# Mutating a minibinder against lysozyme

The target is a lysozyme from Alphaproteobacteria.

Target sequence: MKMSTEGLIALIGHEAIVLSRYRDTRGVWTIGVGHTKEAGGLDPESFADRLSLPEAVELLRTDIARYESEVRDAVSVPLQQHEFDALVSFHYNTGAIARATLTETLNAGNRVLAGEQFLNWLKPPAIRRRREAEHALFLTGAYPAPLATLYPADGEGRVLWAEGIQVDTRAILSMAANGGAAA

Starting binder sequence: RFLEVLEILYEEFKGTPAGRRVFQEVVTRAVEKYKPIEEDPASREKLRIARDVARKHGLDESPFNR

Modelled complex:
């Protein structure tokens, strides 16, 4: 089972897009849609260039394959697509699919309680909107609006959070699927 | 910087008519965000930058004239 296009749109909206390398709140070098050295491939610390949007999308597709596999391995009950998408989004943020109580509850067959237990993961406070969206997606199939925000970084590894510009995420994925620069 | 992000998005999307329409929507969305609060100097500057970018690239400026 793989994340749907709608799930990918939701994930990109939650993660934001930063096409130049930056350090996250823990000092981890990051680029694109949440990509770090831990995911393998490109090392953001040594990547002084700017990604294109198609490159950022392709990097994300490669990165999520591990998280998809880990969700499949941890969950022993059948999943609807929107449930899988919510779990992958949760796991991409938290890394916690194998140890989270919601996974244990889900495997015991109580989907409603498992969905509510997403709301045990509300730290830091800035994550609250994302977690509530993942909770709603899991329980109801309601995907968030297809908008992502592109942010500049300052070349010193800082994101300029006041300078973000929103773009329709479906347009980004459509452009990337057509190869952007390929004629 | 706001100008830098706008130009990056233009360069990414300029290559097809569909992409140019997407960038036009980016400009329109920026107007919708900042026009209601244009008394704020930072918002007014973003509107000025967005209009200059639209003009430079031959885009529809009518969103700025609402």
């Amino acid at each position: 089972m793989k994340m749907s296009t709608e799930g990918l749109i939701a994930l990109i909206g939650h993660e934001a897009i930063v096409l130049s390398r930056y350090r996250d709140t823990r000092g981890v070098w990051t680029i694109g849609v949440g990509h770090t050295k831990e995911a393998g491939g490109l090392d953001p610390e040594s990547f002084a260039d700017r990604l294109s949007l198609p490159e950022a999308v392709e990097l994300l597709r490669t990165d999520i394959a591990r998280y998809e596999s880990e969700v499949r391995d941890a969950v022993s009950v059948p999943l609807q697509q929107h449930e899988f998408d919510a779990l992958v989004s949760f796991h991409y943020n938290t890394g916690a699919i194998a140890r989270a109580t919601l996974t244990e509850t889900l495997n015991a067959g109580n989907r409603v309680l498992a969905g509510e237990q997403f709301l045990n993961w509300l730290k830091p406070p800035a994550i609250r909107r994302r977690r509530e969206a993942e909770h709603a997606l899991f329980l109801t199939g309601a995907y968030p609006a297809p908008l992502a925000t592109l942010y500049p970084a300052d070349g010193e590894g800082r994101v300029l959070w006041a300078e973000g510009i929103q773009v329709d995420t479906r347009a980004i994925l459509s452009m990337a699927a057509n190869g952007g620069a390929a004629a | 910087r706001f100008l830098e992000v706008l130009e990056i998005l233009y360069e990414e999307f300029k290559g097809t008519p569909a992409g140019r329409r997407v960038f036009q929507e980016v400009v329109t969305r920026a107007v919708e965000k900042y026009k209601p609060i244009e008394e704020d100097p930072a918002s007014r500057e973003k509107l000025r930058i967005a209009r200059d970018v639209a003009r430079k690239h031959g885009l529809d400026e009518s969103p700025f004239n609402r």

Every structure and effect on binding described here is a computed prediction, not a measurement.

## V5->A and K46->R

Q: Binder V5, in helix 1, rests on target L150, P152 and I165, while binder K46, in helix 3, grazes target A162 and E163. Can a variant with V5->A and K46->R out-bind the starting design?

A: No, it is predicted to fall far short, with no reliable bound arrangement. Alanine may be too small to cover this nonpolar patch, though K46->R could share the blame. The starting sequence remains the working design.

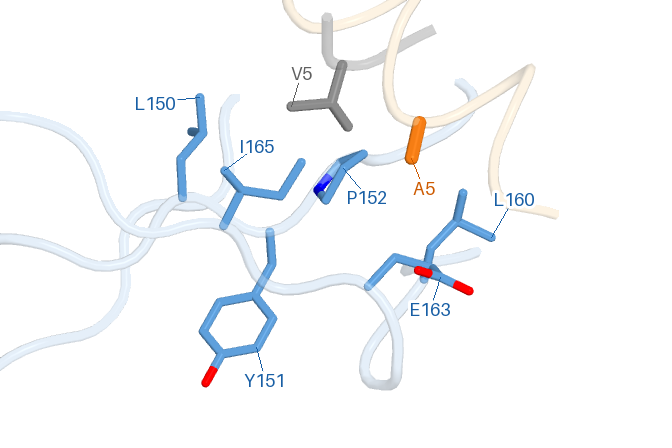
V5->A near target L150, P152 and I165, with the old side chain gray, the new one orange and target residues blue. Only one of the repeated predictions is pictured each time, with dashes for its possible hydrogen bonds; some don't hold up in repeat predictions, and the text doesn't count them.

## R1->S and L9->Y

Q: R1, at the binder's tip, brushes target P152, L160 and E163. Binder L9, in helix 1, sits against target L150, I165 and V167. True or false: R1->S with L9->Y would favor binding.

A: False; the pair is predicted to disfavor binding strongly. The binder cannot be placed with confidence, perhaps because tyrosine's ring and hydroxyl fit poorly where leucine sits.

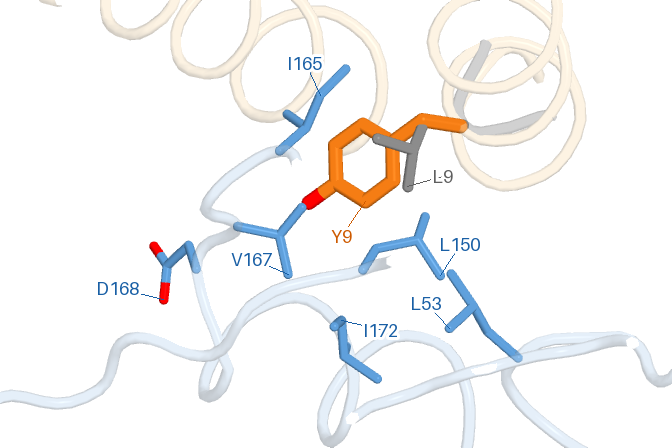
L9->Y among target L150, I165 and V167.

## V5->Y and E12->L

Q: Binder V5 covers target L150, P152 and I165. Farther along helix 1, E12 lies against target S52 and L53, hydrogen bonding to the L53 backbone. How should V5->Y with E12->L affect complex formation?

A: Complex formation is predicted to be heavily disfavored, and no convincing complex emerges. Tyrosine may crowd its patch, and leucine cannot make glutamate's hydrogen bond, but the two effects cannot be separated.

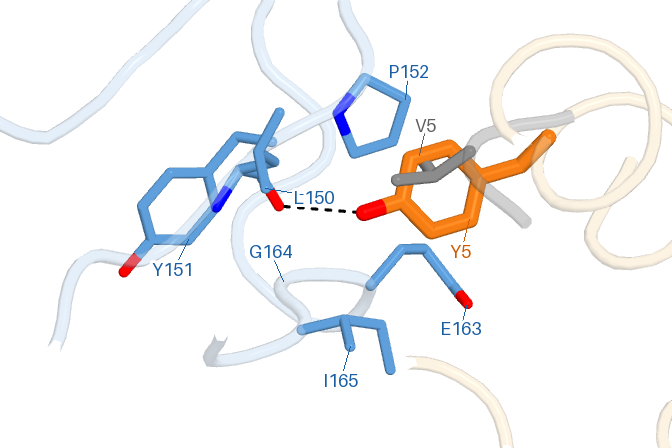
V5->Y beside target L150, P152 and I165.

## L6->F and K33->E

Q: Binder L6, in helix 1, leans on target I165, and binder K33, in helix 2, just reaches target G164. Briefly, what do L6->F and K33->E do to binding?

A: They impair predicted binding. The phenylalanine still meets target I165, and the glutamate skims target Q166. These similar contacts do not explain the decline.

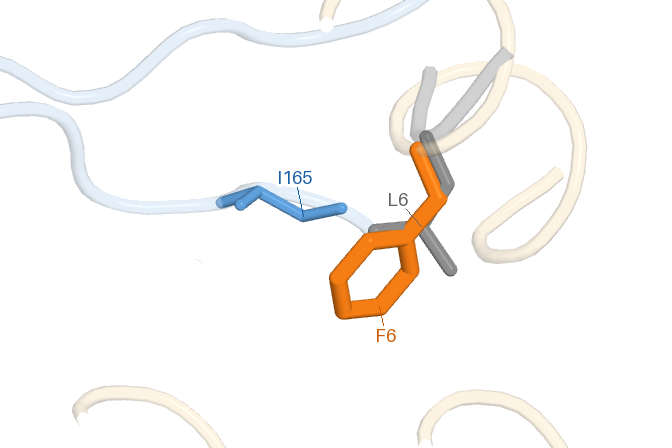
L6->F next to target I165.

## F13->V and R29->S

Q: Binder F13, in helix 1, spans target L53, V167, A171, I172 and M175. Binder R29, in helix 2, lies on target L147 and Q166. Can a variant with F13->V and R29->S out-bind the working design?

A: No, its predicted binding is far weaker, and its placement is uncertain. Both side chains shrink, and valine probably cannot cover the broad hydrophobic surface that the ring does.

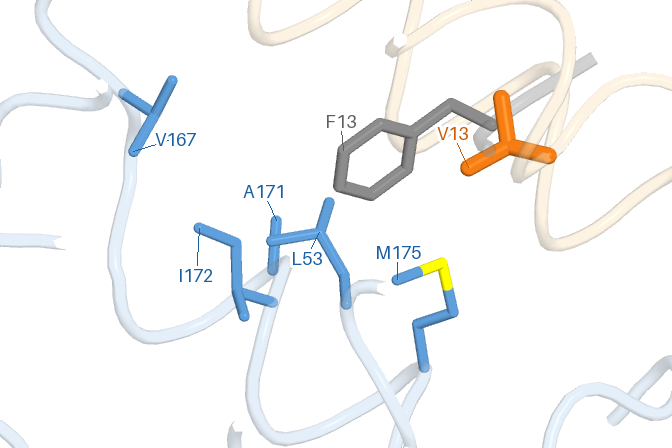
F13->V facing target L53, V167, A171, I172 and M175.

## R1->K and E12->R

Q: The binder's terminal R1 lightly touches target P152, L160 and E163, while its E12 hydrogen bonds to the target's L53 backbone. True or false: R1->K with E12->R would favor binding.

A: False; modelled binding is much worse, with no dependable structure for the complex. R1->K is conservative, so suspicion falls on E12->R, which likely gives up the hydrogen bond without suiting the nonpolar surface nearby.

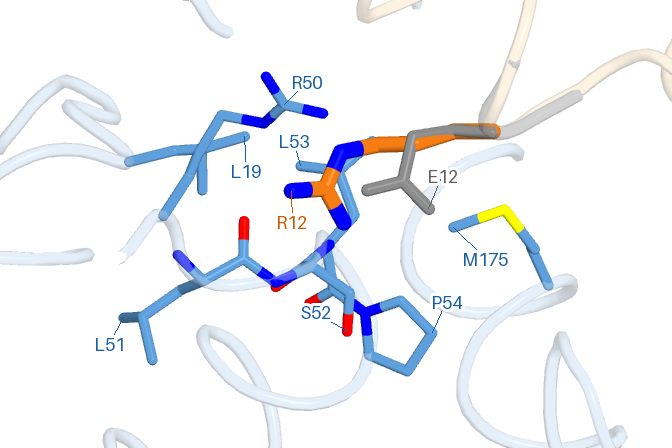
E12->R near target R50, S52 and L53, with the variant overlaid on the working design's pose.

## R1->Y and E12->I

Q: Binder R1 sits at the fringe by target P152, L160 and E163, and binder E12 contacts target S52 and L53. What is the outlook for complex formation with R1->Y and E12->I?

A: It is predicted to be strongly disfavored. No clear binding mode appears. Isoleucine cannot keep the hydrogen bond to target L53, and its branched shape may pack too poorly to compensate, though the tyrosine could also contribute.

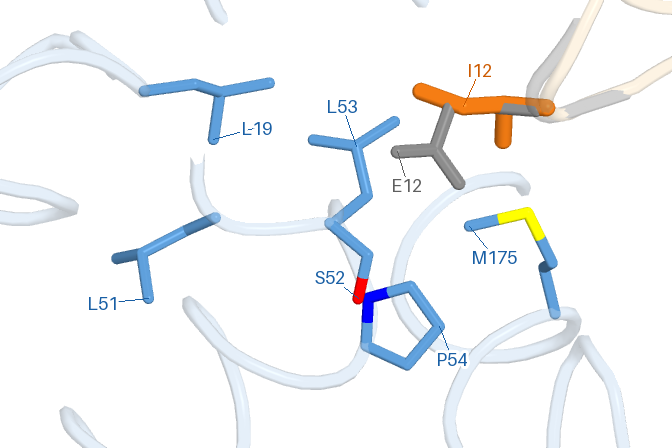
E12->I by target S52, L53 and P54, with the variant superimposed on the working design's pose.

## V5->A and V22->I

Q: Binder V5 meets target L150, P152 and I165, and binder V22, in helix 2, rests on target A171. In short, how does binding fare with V5->A and V22->I?

A: It is predicted to suffer badly, leaving no trustworthy contacts to inspect. V5->A has now fared poorly with two different partners, which suggests that alanine offers this patch too little surface.

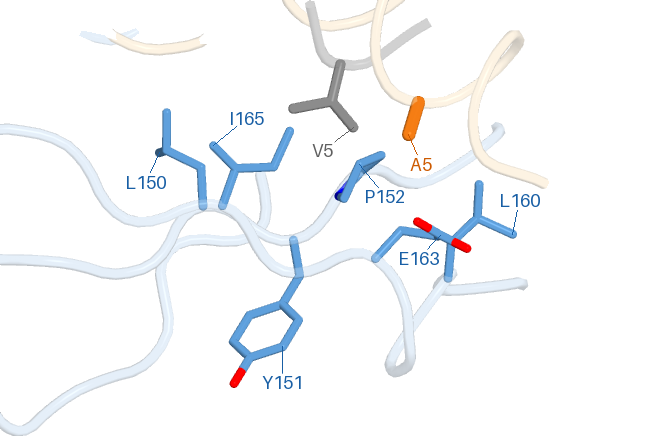
V5->A against target L150, P152 and I165.

## E12->D and R29->A

Q: Binder E12 reaches the backbone of target L53, while binder R29 lies along target L147 and Q166. Can a variant with E12->D and R29->A out-bind the working design?

A: No, it falls far short in the prediction and finds no well-defined position. Aspartate keeps the charge but may be too short for the hydrogen bond, while alanine presumably loses arginine's packing. Either could be responsible.

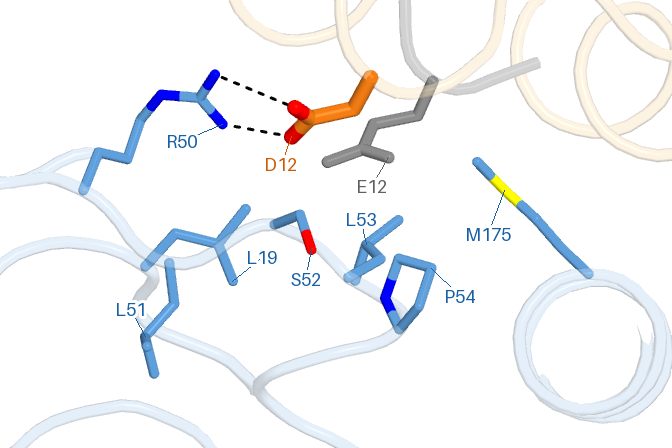
E12->D alongside target S52, L53 and P54.

## R1->S and A18->E

Q: Binder R1 grazes target P152, L160 and E163, while binder A18, in helix 2, has no lasting target contact. True or false: R1->S with A18->E would favor binding.

A: True, predicted binding improves, and both mutations enter the working design. Serine makes the same faint contacts as arginine, and the glutamate makes no steady ones, so the contacts do not explain the gain. Because R1->S is tolerated here, L9->Y looks like the culprit in their earlier pairing.

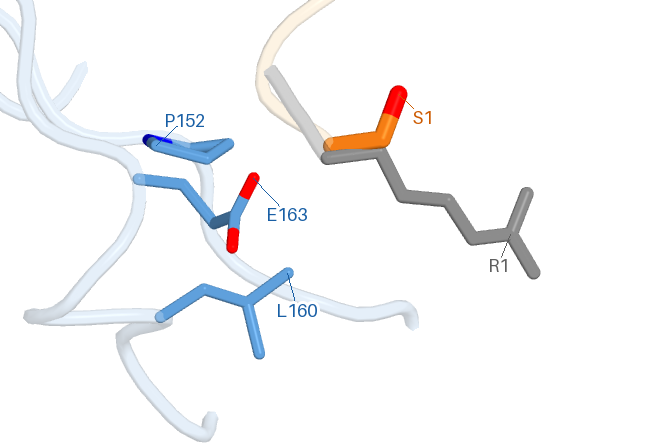
R1->S near target P152, L160 and E163.

## V5->P and L9->Y

Q: In the new working design, V5 sits on target L150, P152 and I165, and binder L9 on target L150 and I165. What should V5->P with L9->Y do to complex formation?

A: Complex formation is predicted to be greatly disfavored. The binder adopts a different pose, with its proline on target A16 and Y151 and its tyrosine on target W161. As before, tyrosine may not fit the original site.

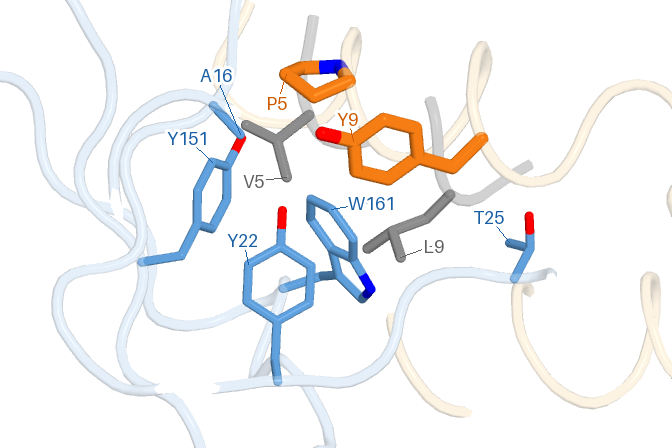
V5->P and L9->Y by target A16, Y151 and W161, with the old binder overlaid on the new pose.

## V5->P and E12->M

Q: Binder V5 contacts target L150, P152 and I165. Binder E12 contacts target S52 and L53, including the backbone hydrogen bond. Briefly, what do V5->P and E12->M mean for binding?

A: They improve predicted binding, and both join the working design. Proline keeps valine's contacts, and is probably tolerated because it sits near the start of the helix, where its missing backbone NH costs little.

Methionine gives up the hydrogen bond but settles against target L53, P54, I172, M175 and A176. Its flexible, unbranched chain may reach hydrophobic surface that leucine and isoleucine cannot. Elsewhere, binder E4 gains a salt bridge to target R50, and binder I8 gains contact with target L19 and L53. This variant alone cannot divide the credit between its mutations.

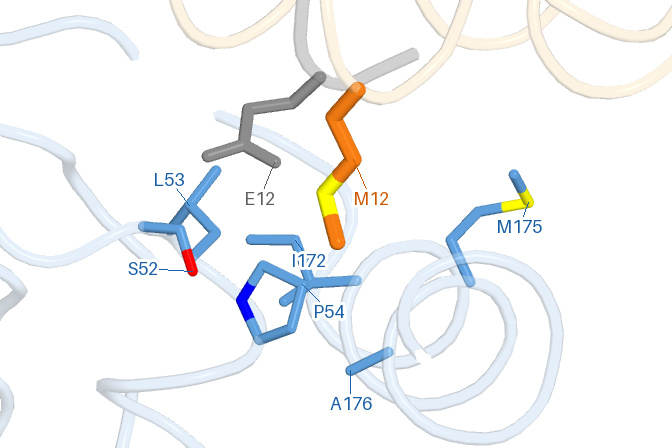
E12->M among target L53, P54, I172, M175 and A176.

## E11->D and M12->E

Q: Binder E11, in helix 1, has no stable target contact, while neighboring M12 covers target L53, P54, I172, M175 and A176. Can a variant with E11->D and M12->E out-bind the working design?

A: No, it is predicted to fall short. Glutamate recovers the hydrogen bond to target L53 but loses methionine's other partners, and binder I8 loses target L19 and L53. The wider packing seems to be worth more than the bond.

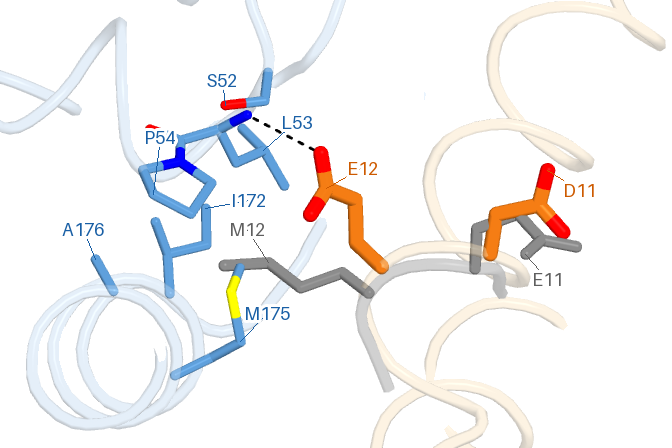
M12->E and E11->D, with target L53, P54, I172 and M175.

## V22->A and T28->N

Q: In binder helix 2, V22 rests on target A171, and T28 of the same helix makes no persistent target contact. True or false: V22->A with T28->N would favor binding.

A: False; predicted binding is about the same, so the working design stands. Alanine only brushes target A171, and binder R29 stops packing against target Q166, suggesting that neither contact contributes much.

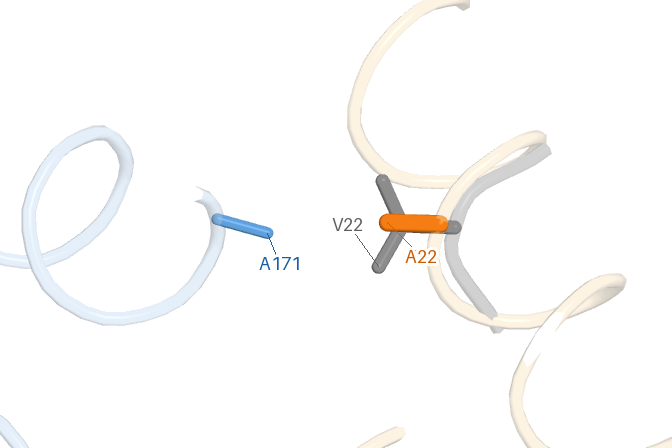
V22->A opposite target A171.

## L9->Y and V22->A

Q: Binder L9 nestles against target L150, I165 and V167, and binder V22 against target A171. How should complex formation respond to L9->Y with V22->A?

A: It is predicted to be sharply disfavored, with no credible docked structure. V22->A seemed harmless in the previous variant, whereas every variant containing L9->Y has fared far worse. The likely cause is a bulky, polar-tipped ring in a site that suits leucine.

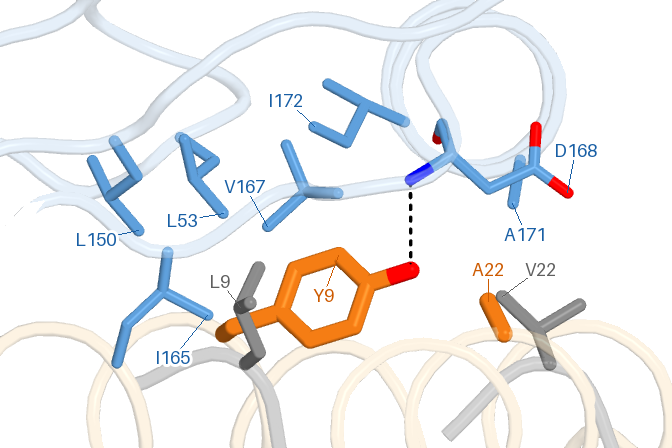
L9->Y and V22->A, with target L150, I165, V167 and A171.

## M12->E and F64->L

Q: Binder M12 lies across target L53, P54, I172, M175 and A176, while binder F64, in helix 4, has no regular target contact. In brief, how do M12->E and F64->L affect binding?

A: They are predicted to impair it. The hydrogen bond to target L53 returns, but methionine's broad packing goes. Binder I8 again loses target L19 and L53, and binder E4 loses its salt bridge to target R50. M12->E is the likelier cause.

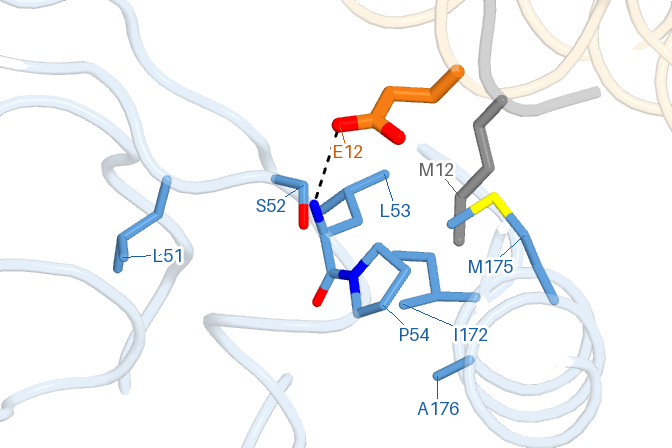
M12->E beside target L53, P54, I172 and M175.

## M12->E and E32->A

Q: Binder M12 bridges the target's L53 and M175 regions, while binder E32, in helix 2, has no consistent target partner. Can a variant with M12->E and E32->A out-bind the working design?

A: No, its computed binding is weaker. Glutamate engages only target L53, with the hydrogen bond restored, and binder I8 loses target L19 and L53. M12->E has now done worse with three different partners outside the interface, good evidence that the methionine itself matters.

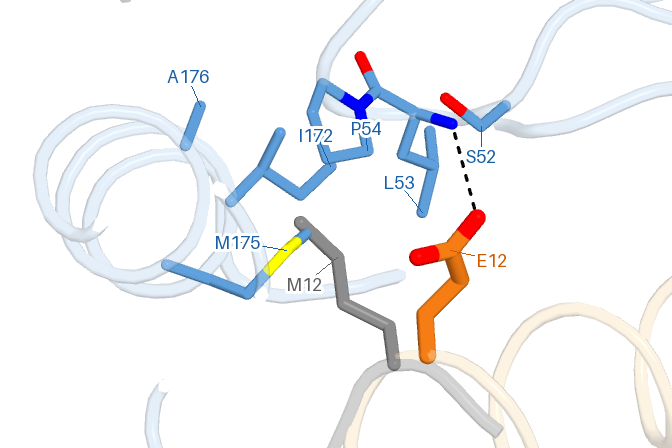
M12->E near target S52, L53, M175 and A176.

## The final design: R1->S, V5->P, E12->M and A18->E

The best design carries these four mutations. It is predicted to bind far better than the starting design, and its interface is modelled with confidence.

Final sequence: SFLEPLEILYEMFKGTPEGRRVFQEVVTRAVEKYKPIEEDPASREKLRIARDVARKHGLDESPFNR

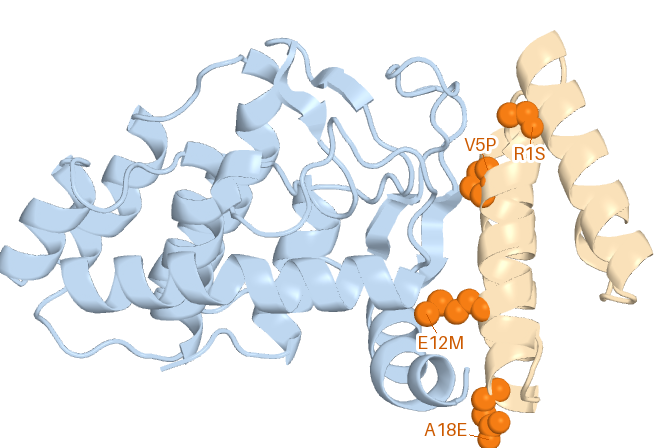
The final complex, with the target pale blue, the binder pale orange and the side chains from R1->S, V5->P, E12->M and A18->E as orange spheres.

## What this target wants from a binder

The predictions favor a hydrophobic face on binder helix 1. Position 5 suits a compact nonpolar residue, proline or valine, over target L150, P152 and I165. Position 9 suits leucine against target L150, I165 and V167. Position 12 does best with methionine reaching from target L53 to I172 and M175, beside the ring of binder F13 on target V167, A171, I172 and M175. Binder L6 and I8 extend this face.

Around it, binder E4 and K46 form modelled salt bridges with target R50 and E163, respectively, and binder F2 makes a backbone hydrogen bond to target E163, though none of these is tested in isolation. Binder position 22 appears to accept a smaller side chain.

The clearest things to avoid in the binder are tyrosine at position 9 and trading methionine at 12 for glutamate's hydrogen bond. With less certainty, since the mutations come in pairs, the predictions also disfavor alanine or tyrosine at 5, phenylalanine at 6, branched or charged residues at 12, and shrinking F13 or R29.